# Nanobody edits against an Opitutaceae plasmid stabilization protein

The target was a plasmid stabilization protein from unclassified Opitutaceae.

Target sequence: MVAELDFKVGLTEEAIADLAGIVKFIARTSPDMASHVGARLLAVADSLAHLPHRGSPVKARKDMRKVFCWSYALYYRIRTAERLVEVLRIWDTRRNPDELILPRK

Starting nanobody, numbered sequentially: QVQLQESGGGLVQPGGSLRLSCIASGRISSSTIMGWFRQVPGKERTFVSGIFVIVDLPYYVNSVKGRFTISRDRAKNTVYLQMNSLKPEDTAVYYCAAKDLRWLQSYWGQGTQVTVSS

Predicted structure:
């Protein structure tokens, strides 16, 4: 039996900025909802410590996966040698997808 | 590496107030969430309140909304929990916590006892 492999999860500076922007935007009208959304997005990111390969493939980027939380997609990369999941972007899927820029490999 | 030290716990009567402080030593990035958890003996720690430092946004569990206020002093690297209208069910060990968003690394203080009893 393969032992449970826990990954360490982290957010890139761009993913942190995405989170801040989402929370700040919602907080303009509902600070309680902003806090709730922010906490839930981080809980989903934390959950990637377990079974990170469960995420959906990202088109044309075999090194990346995504998971969803409501209308938000968390894009991440699994760095197996370092046992790290790196959250790259947190994206509101209702926005123009042409604005989403994923980092180069 | 971050070390957290709580203070301000004690014994109060129902309806009373306490102010908890948490001083962080070491480097705290602007990409940190700081907050408070509490623990009753024999039970798991539960979330009480936090603050998203990057956007200065507080967050509370429903049972403390309107009674507790989290705040921070950026210059002193300190987070406060003002606890008003205390109830016996608020009795617990209160822990300060910090989570670095870059690595999602959590740090914990040693805890401070809060006892609400007539």
């Amino acid at each position: 039996m393969v032992a449970e492999l826990d990954f360490k999860v982290g957010l890139t500076e761009e993913a942190i900025a995405d989170l801040a922007g989402i929370v700040k935007f919602i907080a303009r009208t509902s600070p309680d909802m902003a806090s709730h959304v922010g906490a839930r997005l981080l809980a989903v990111a934390d959950s990637l410590a377990h079974l990170p390969h469960r995420g959906s493939p990202v088109k044309a980027r075999k090194d990346m996966r995504k998971v969803f939380c409501w209308s938000y997609a968390l894009y991440y990369r699994i760095r197996t040698a370092e046992r790290l999941v790196e959250v790259l972007r947190i994206w509101d899927t209702r926005r123009n997808p042409d604005e989403l820029i994923l980092p180069r490999k | 590496q971050v070390q957290l030290q709580e203070s301000g716990g004690g014994l109060v009567q129902p309806g009373g107030s306490l102010r908890l402080s948490c001083i962080a030593s070491g480097r705290i990035s602007s990409s940190t969430i700081m907050g408070w958890f509490r623990q009753v003996p024999g039970k798991e720690r539960t979330f009480v309140s936090g603050i998203f430092v990057i956007v200065d946004l507080p967050y509370y569990v429903n049972s403390v909304k309107g009674r507790f206020t989290i705040s921070r002093d950026r210059a002193k690297n300190t987070v406060y929990l003002q606890m008003n209208s205390l109830k016996p069910e608020d009795t617990a060990v209160y822990y300060c916590a910090a989570k670095d968003l870059r690595w999602l690394q959590s740090y914990w203080g040693q805890g401070t006892q809060v006892t609400v009893s007539s």

All structures and changes in binding came from computation, not measurement.

## CDR2 and CDR3 at the target's helices and strand

With the starting design as the baseline, Leu57 to Phe plus Pro58 to Thr, in binder loop CDR2, raised predicted affinity. Phe57 kept leucine's contacts with target Ala34 and Ser35 and also reached Val23, Ala27 and Pro31, while position 58 lost its backbone hydrogen bond to target Ser35. The larger ring may have covered this helical surface better, although neither edit was tested alone. This mutant became the current lead.

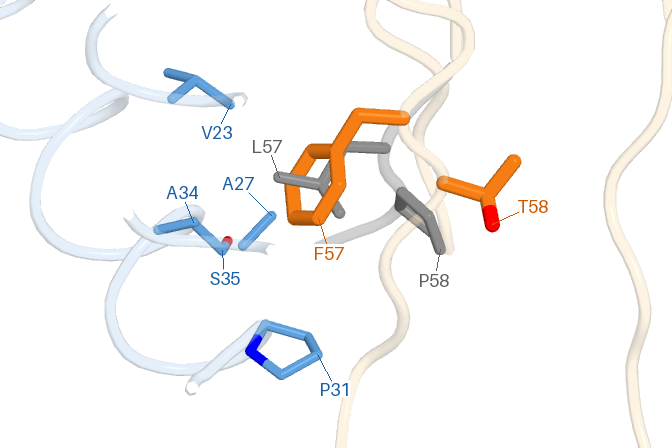
Leu57 to Phe and Pro58 to Thr, with old side chains gray, new ones orange, and target Val23, Ala27, Pro31, Ala34 and Ser35 blue. Here and below, any dashes link polar atoms that lie close in one sampled model; the text goes by what most predictions agree on, which may be fewer bonds.

Trp103 to Arg, in CDR3, greatly weakened predicted binding. Tryptophan had rested against target Lys8 and Leu84, whereas arginine found no stable partner and the nanobody shifted. A positive charge may have been unfavorable near that lysine.

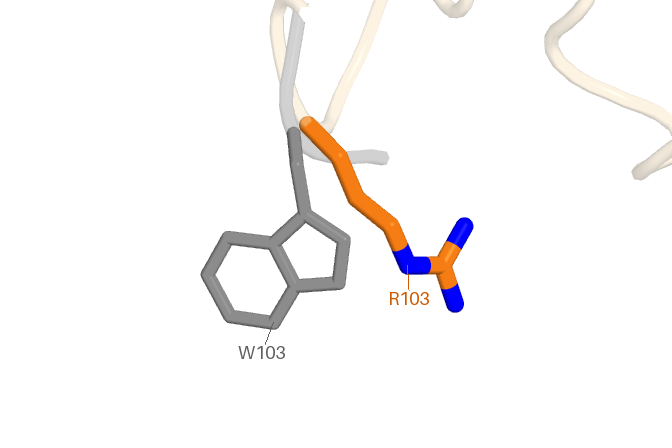
Trp103 to Arg, with the old binder overlaid on the new pose.

Taken alone, the Arg102 to Met mutant was predicted to bind less tightly than the current lead. This CDR3 position kept its backbone pairing with Leu11 in the target strand but lost a further hydrogen bond to that residue's backbone, which methionine's side chain cannot donate.

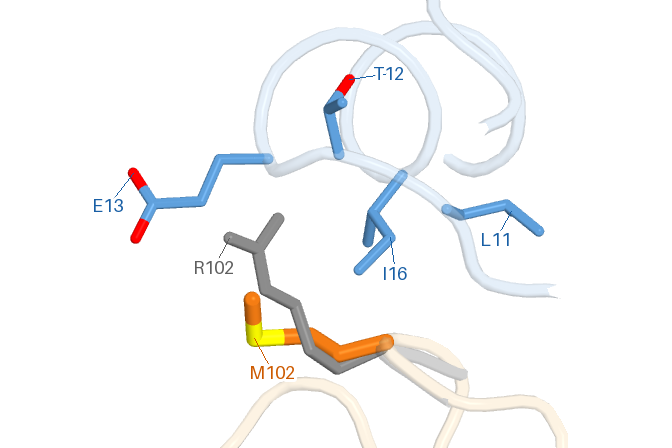
Arg102 to Met beside target Leu11, Thr12, Glu13 and Ile16.

Relative to the current lead, Arg102 to Gly lowered computed affinity. Again the backbone pairing with target Leu11 survived and the additional hydrogen bond disappeared, suggesting that arginine's side chain mattered. New packing of binder Trp103 against target Gly10 did not compensate.

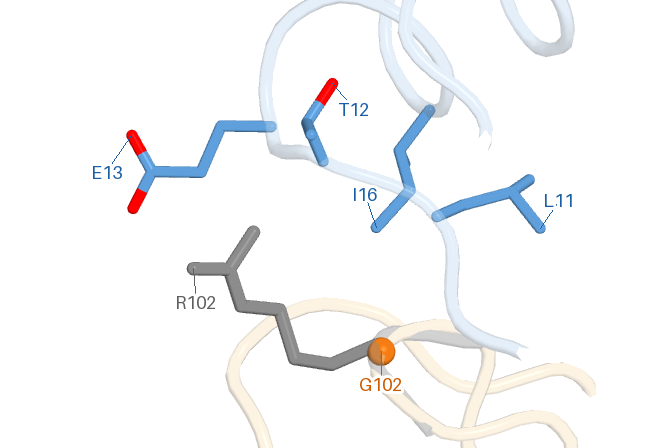
Arg102 to Gly beside target Leu11, Thr12, Glu13 and Ile16.

Ile54 to Ser, in CDR2, strengthened predicted binding. Isoleucine had only grazed target Ile16 and Ala20, and serine only grazed Ile16. Elsewhere, binder Phe47, Phe57 and Tyr59 gained contacts with target Ser35, Lys24 and Val23, respectively, while binder Ser31 and Val55 lost packing. A small polar residue in place of a little-used hydrophobic one may have let the loop settle differently. The edit was carried forward.

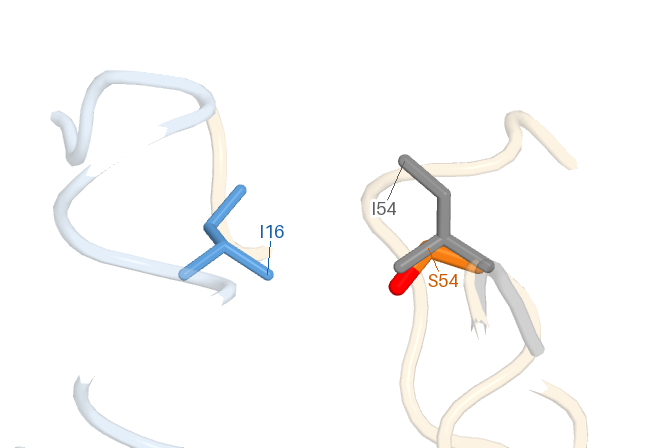
Ile54 to Ser near target Ile16, with the old binder overlaid on the new pose.

The Val55 to Ile mutant was expected to bind about as tightly as the current lead. The longer CDR2 side chain sat more firmly on target Ala20, and binder Arg102 gained backbone pairing with target Leu11. These contacts brought no clear benefit, and valine stayed.

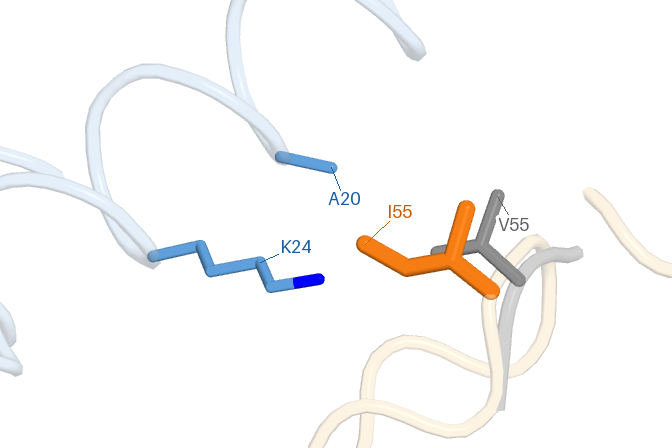
Val55 to Ile near target Ala20 and Lys24.

Against the current lead, Trp103 to Ile raised predicted affinity. Tryptophan's packing against target Lys8 gave way to light contact with Val9 and Gly10 in the strand. Binder Arg102 gained packing against target Ile16 but lost a salt bridge to target Glu86. The contacts did not readily explain the gain, though a β-branched residue may suit a backbone lying alongside a strand. This mutant became the current lead.

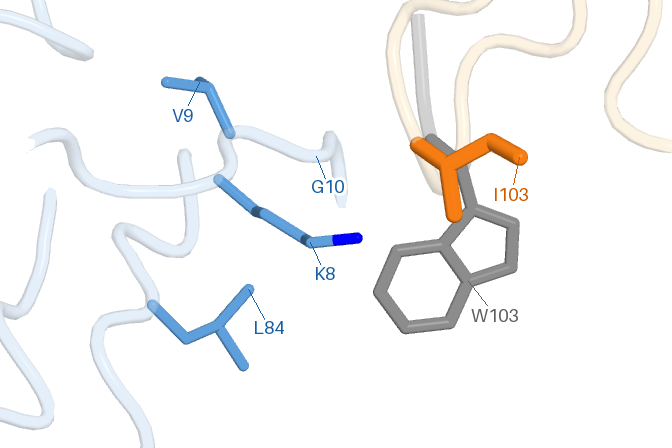
Trp103 to Ile beside target Lys8, Val9, Gly10 and Leu84.

## The hydrophobic face and its neighbors

Phe57 to Met together with Leu101 to Lys greatly weakened modelled binding. The nanobody shifted, moving position 57 from target Val23 and Lys24 to Ser35, Gly38, Ala39 and Leu42. In CDR3, Lys101 kept the backbone bond to target Leu11 and formed a salt bridge with target Asp46, but lost leucine's packing against target Ile16 and Leu42. The charge pair apparently could not offset the disrupted packing, although the edits' effects were not separable.

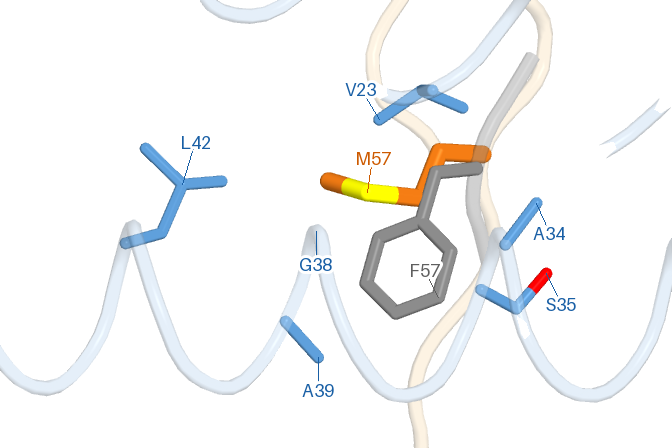
Phe57 to Met near target Val23, Ser35, Gly38, Ala39 and Leu42, with the old binder overlaid on the new pose.

On its own, the Phe52 to Ile mutant was predicted to bind far less tightly than the current lead. The CDR2 ring had covered Leu19, Ala20 and Val23 on a target helix, and isoleucine no longer reached Leu19. Hydrophobicity without the ring's reach seemed insufficient.

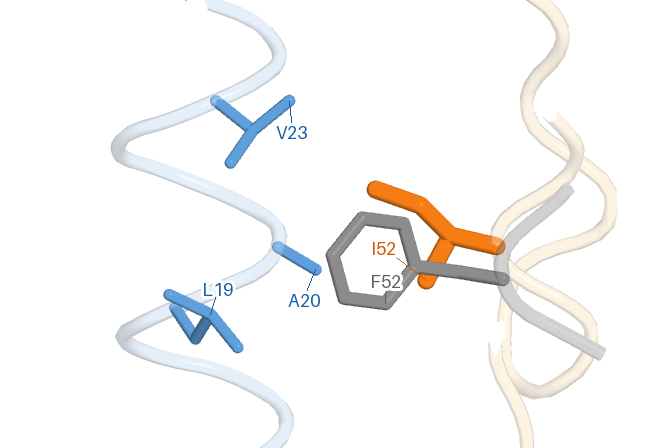
Phe52 to Ile beside target Leu19, Ala20 and Val23.

Val53 to Leu kept computed affinity near the current lead's level. Neither side chain at this CDR2 position made lasting contact with the target, which probably explained the tolerance. The edit was not retained.

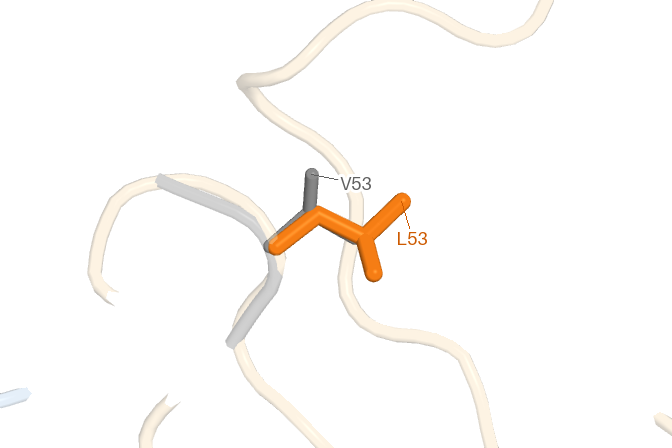
Val53 to Leu, with no target residue close enough to be drawn.

Tyr59 to Asn combined with Leu104 to Ala sharply weakened predicted binding. In CDR3, Leu104 had nestled among target Val9, Leu11, Ala45 and Asp46, between strand and helix. In the shifted complex, alanine met target Lys8 instead, and CDR2 position 59 exchanged target Val23 and Ser35 for Ala39. Lost bulk at either position could have been responsible.

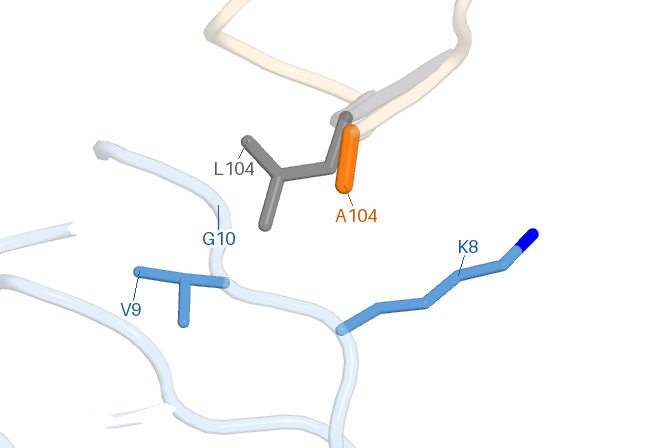
Leu104 to Ala near target Lys8, Val9 and Gly10, with the old binder overlaid on the new pose.

The mutant carrying Phe57 to Ser and Tyr59 to His was expected to bind far less tightly than the current lead. Serine only brushed target Lys24, where phenylalanine had covered both Val23 and Lys24. His59 contacted that pair but gave up tyrosine's contact with target Ser35. Together, the edits probably removed too much nonpolar surface.

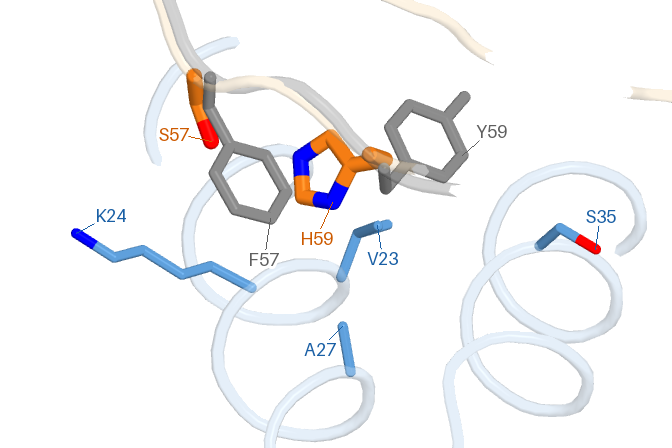
Phe57 to Ser and Tyr59 to His near target Val23, Lys24, Ala27 and Ser35.

## CDR3 along the target strand

With the current lead as the baseline, Arg102 to Leu greatly lowered predicted affinity. Arginine's packing against target Ile16 was replaced by glancing contacts with target Val9, Gly10, Leu11, Glu13 and Ile16. As with methionine and glycine, the result suggested a preference for arginine's combination of length and a charged, hydrogen-bonding tip.

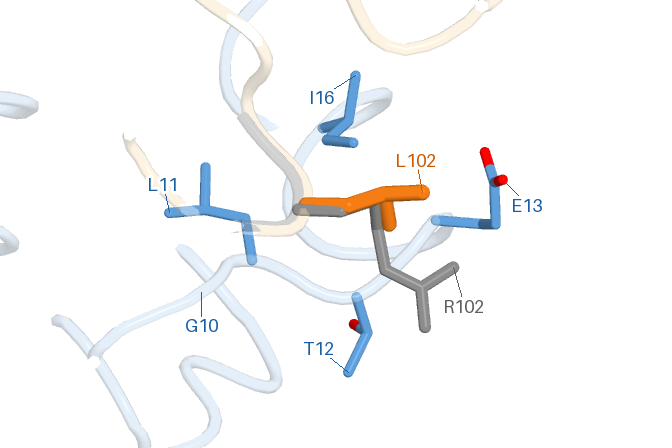
Arg102 to Leu beside target Gly10, Leu11, Thr12, Glu13 and Ile16.

Arg102 to Ile with Leu104 to Phe greatly weakened computed binding. Ile102 kept contact with target Ile16 and added Glu13. Phe104 lay against target Val9, Gly10 and Leu84, leaving Leu11, Ala45 and Asp46, and binder Lys99 lost contact with target Leu42. The ring may have fitted leucine's site poorly, but removing arginine could also have explained the loss.

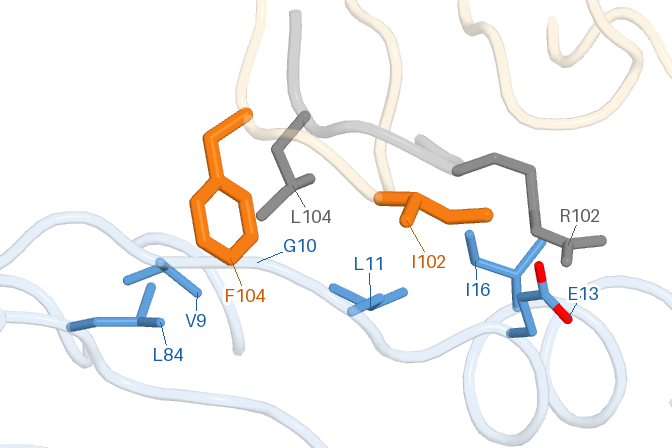
Arg102 to Ile and Leu104 to Phe near target Val9, Gly10, Glu13, Ile16 and Leu84, with the old binder overlaid on the new pose.

## Side chains facing the target helices

Taken alone, the Tyr59 to Leu mutant was predicted to bind about as tightly as the current lead. Leucine kept contact with target Ser35 and traded Val23 for Pro31 and Ala34, so alternative nonpolar packing apparently substituted for the ring. Tyrosine was retained.

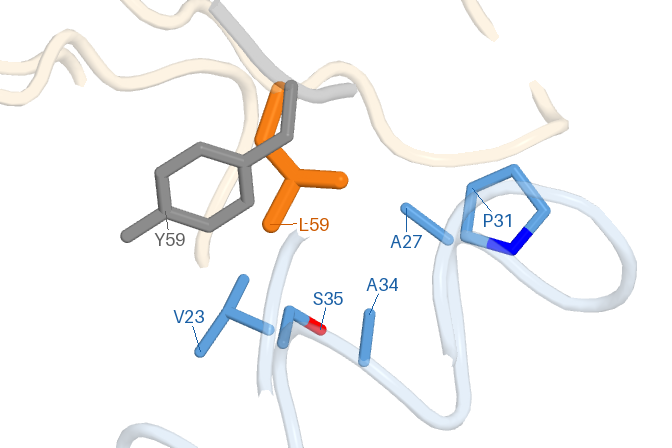
Tyr59 to Leu near target Val23, Ala27, Pro31, Ala34 and Ser35.

Compared with the current lead, Phe57 to Tyr kept modelled affinity roughly at baseline. Tyrosine still lay against target Lys24, though no longer against Val23. Keeping an aromatic ring seemed sufficient, but the hydroxyl offered no evident advantage, and phenylalanine stayed.

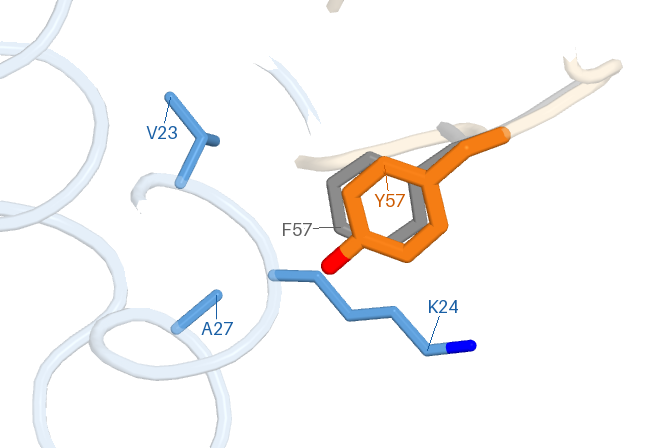
Phe57 to Tyr beside target Val23, Lys24 and Ala27.

Phe57 to Asp weakened predicted binding. A salt bridge to target Lys24 replaced the ring's packing against Val23 and Lys24, and binder Phe52 also lost contact with target Val23. Aspartate is costly to remove from water, and the charge pair was probably worth less than the packing it displaced.

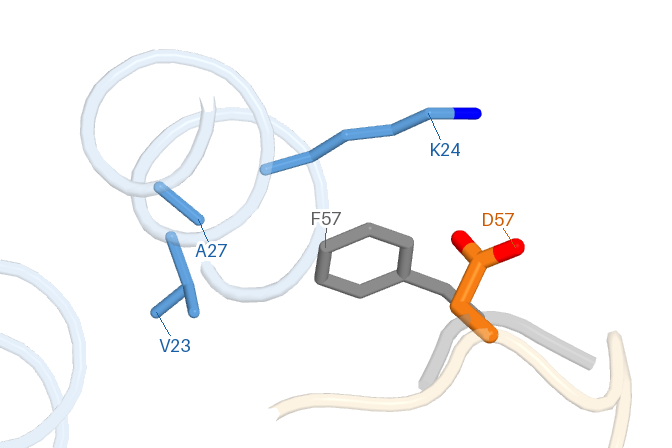
Phe57 to Asp beside target Val23, Lys24 and Ala27.

The Phe52 to Ala mutant was expected to bind far less tightly than the current lead. Alanine kept none of the ring's contacts with target Leu19, Ala20 and Val23, and binder Phe47 and Lys99 also lost packing. Like the isoleucine mutant, it pointed to a need for a large side chain here.

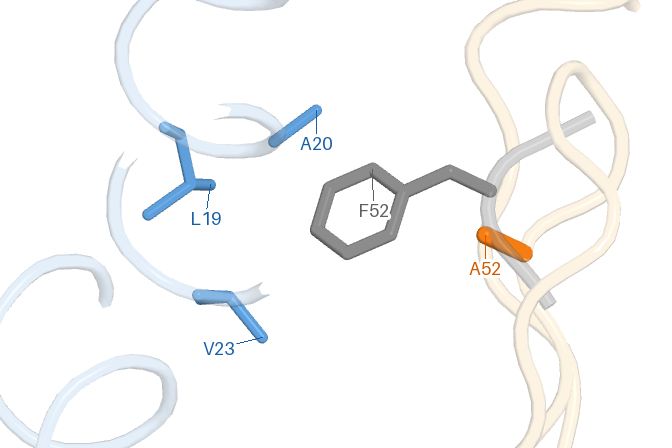
Phe52 to Ala beside target Leu19, Ala20 and Val23.

Relative to the current lead, Ser31 to Ala in CDR1 plus Leu101 to Glu greatly lowered predicted affinity. Ser31 had only skimmed target Ile16, whereas Leu101 had bonded to the backbone of target Leu11 and rested against Ile16 and Leu42. The mutant could not be placed reliably, so its contacts were unknown. A charge at this hydrophobic site was a plausible cause, though it was not tested alone.

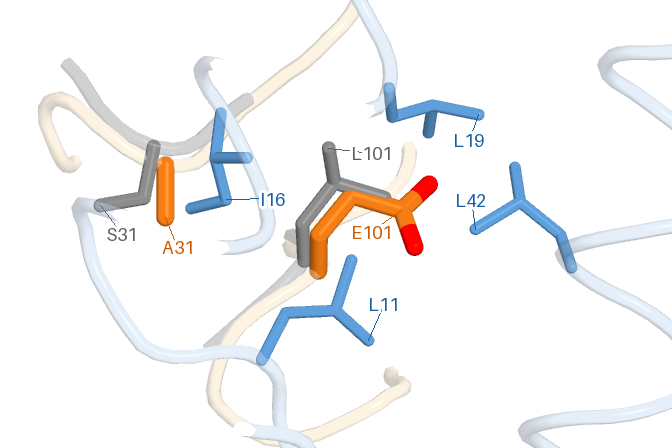
Ser31 to Ala and Leu101 to Glu near target Leu11, Ile16, Leu19 and Leu42, with the mutant overlaid on the earlier design's pose.

## The whole interface

The best design carried Ile54 to Ser, Leu57 to Phe, Pro58 to Thr and Trp103 to Ile. It was predicted to bind far better than the starting nanobody, with a confidently modelled interface.

Final sequence: QVQLQESGGGLVQPGGSLRLSCIASGRISSSTIMGWFRQVPGKERTFVSGIFVSVDFTYYVNSVKGRFTISRDRAKNTVYLQMNSLKPEDTAVYYCAAKDLRILQSYWGQGTQVTVSS

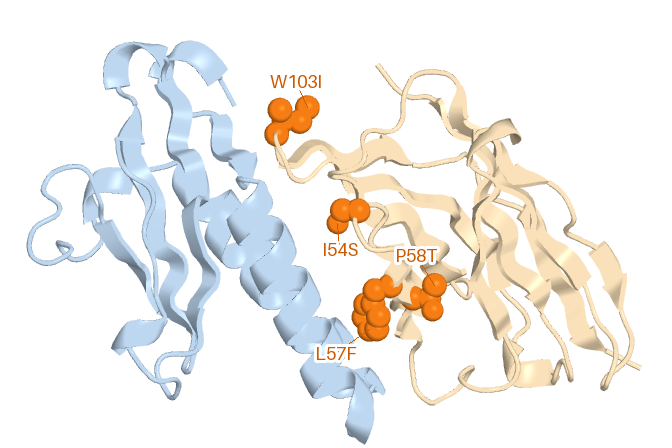
The final complex, with the target pale blue, the binder pale orange and side chains that differ from the start as orange spheres.

The predictions favored broad nonpolar coverage of the target helices. On the binder, this meant phenylalanine at 52 against target Leu19, Ala20 and Val23, an aromatic ring at 57 against target Lys24, and tyrosine or leucine at 59 against target Ser35. Binder framework residues Phe47, Asn62 and Lys65, and Lys99 in CDR3, also made contacts but were not varied.

In CDR3, the predictions favored arginine at 102 and isoleucine over tryptophan or arginine at 103. They also supported leucine at 101, against target Ile16 and Leu42, and at 104, between the target's strand and helix, although that evidence came only from paired edits. At the margin of CDR2, serine was preferred to isoleucine at 54, and extra bulk at 53 or 55 added nothing evident. The edits to avoid, by these predictions, were those that shrank Phe52, replaced Arg102 or exchanged hydrophobic packing for a charge, even when a salt bridge formed.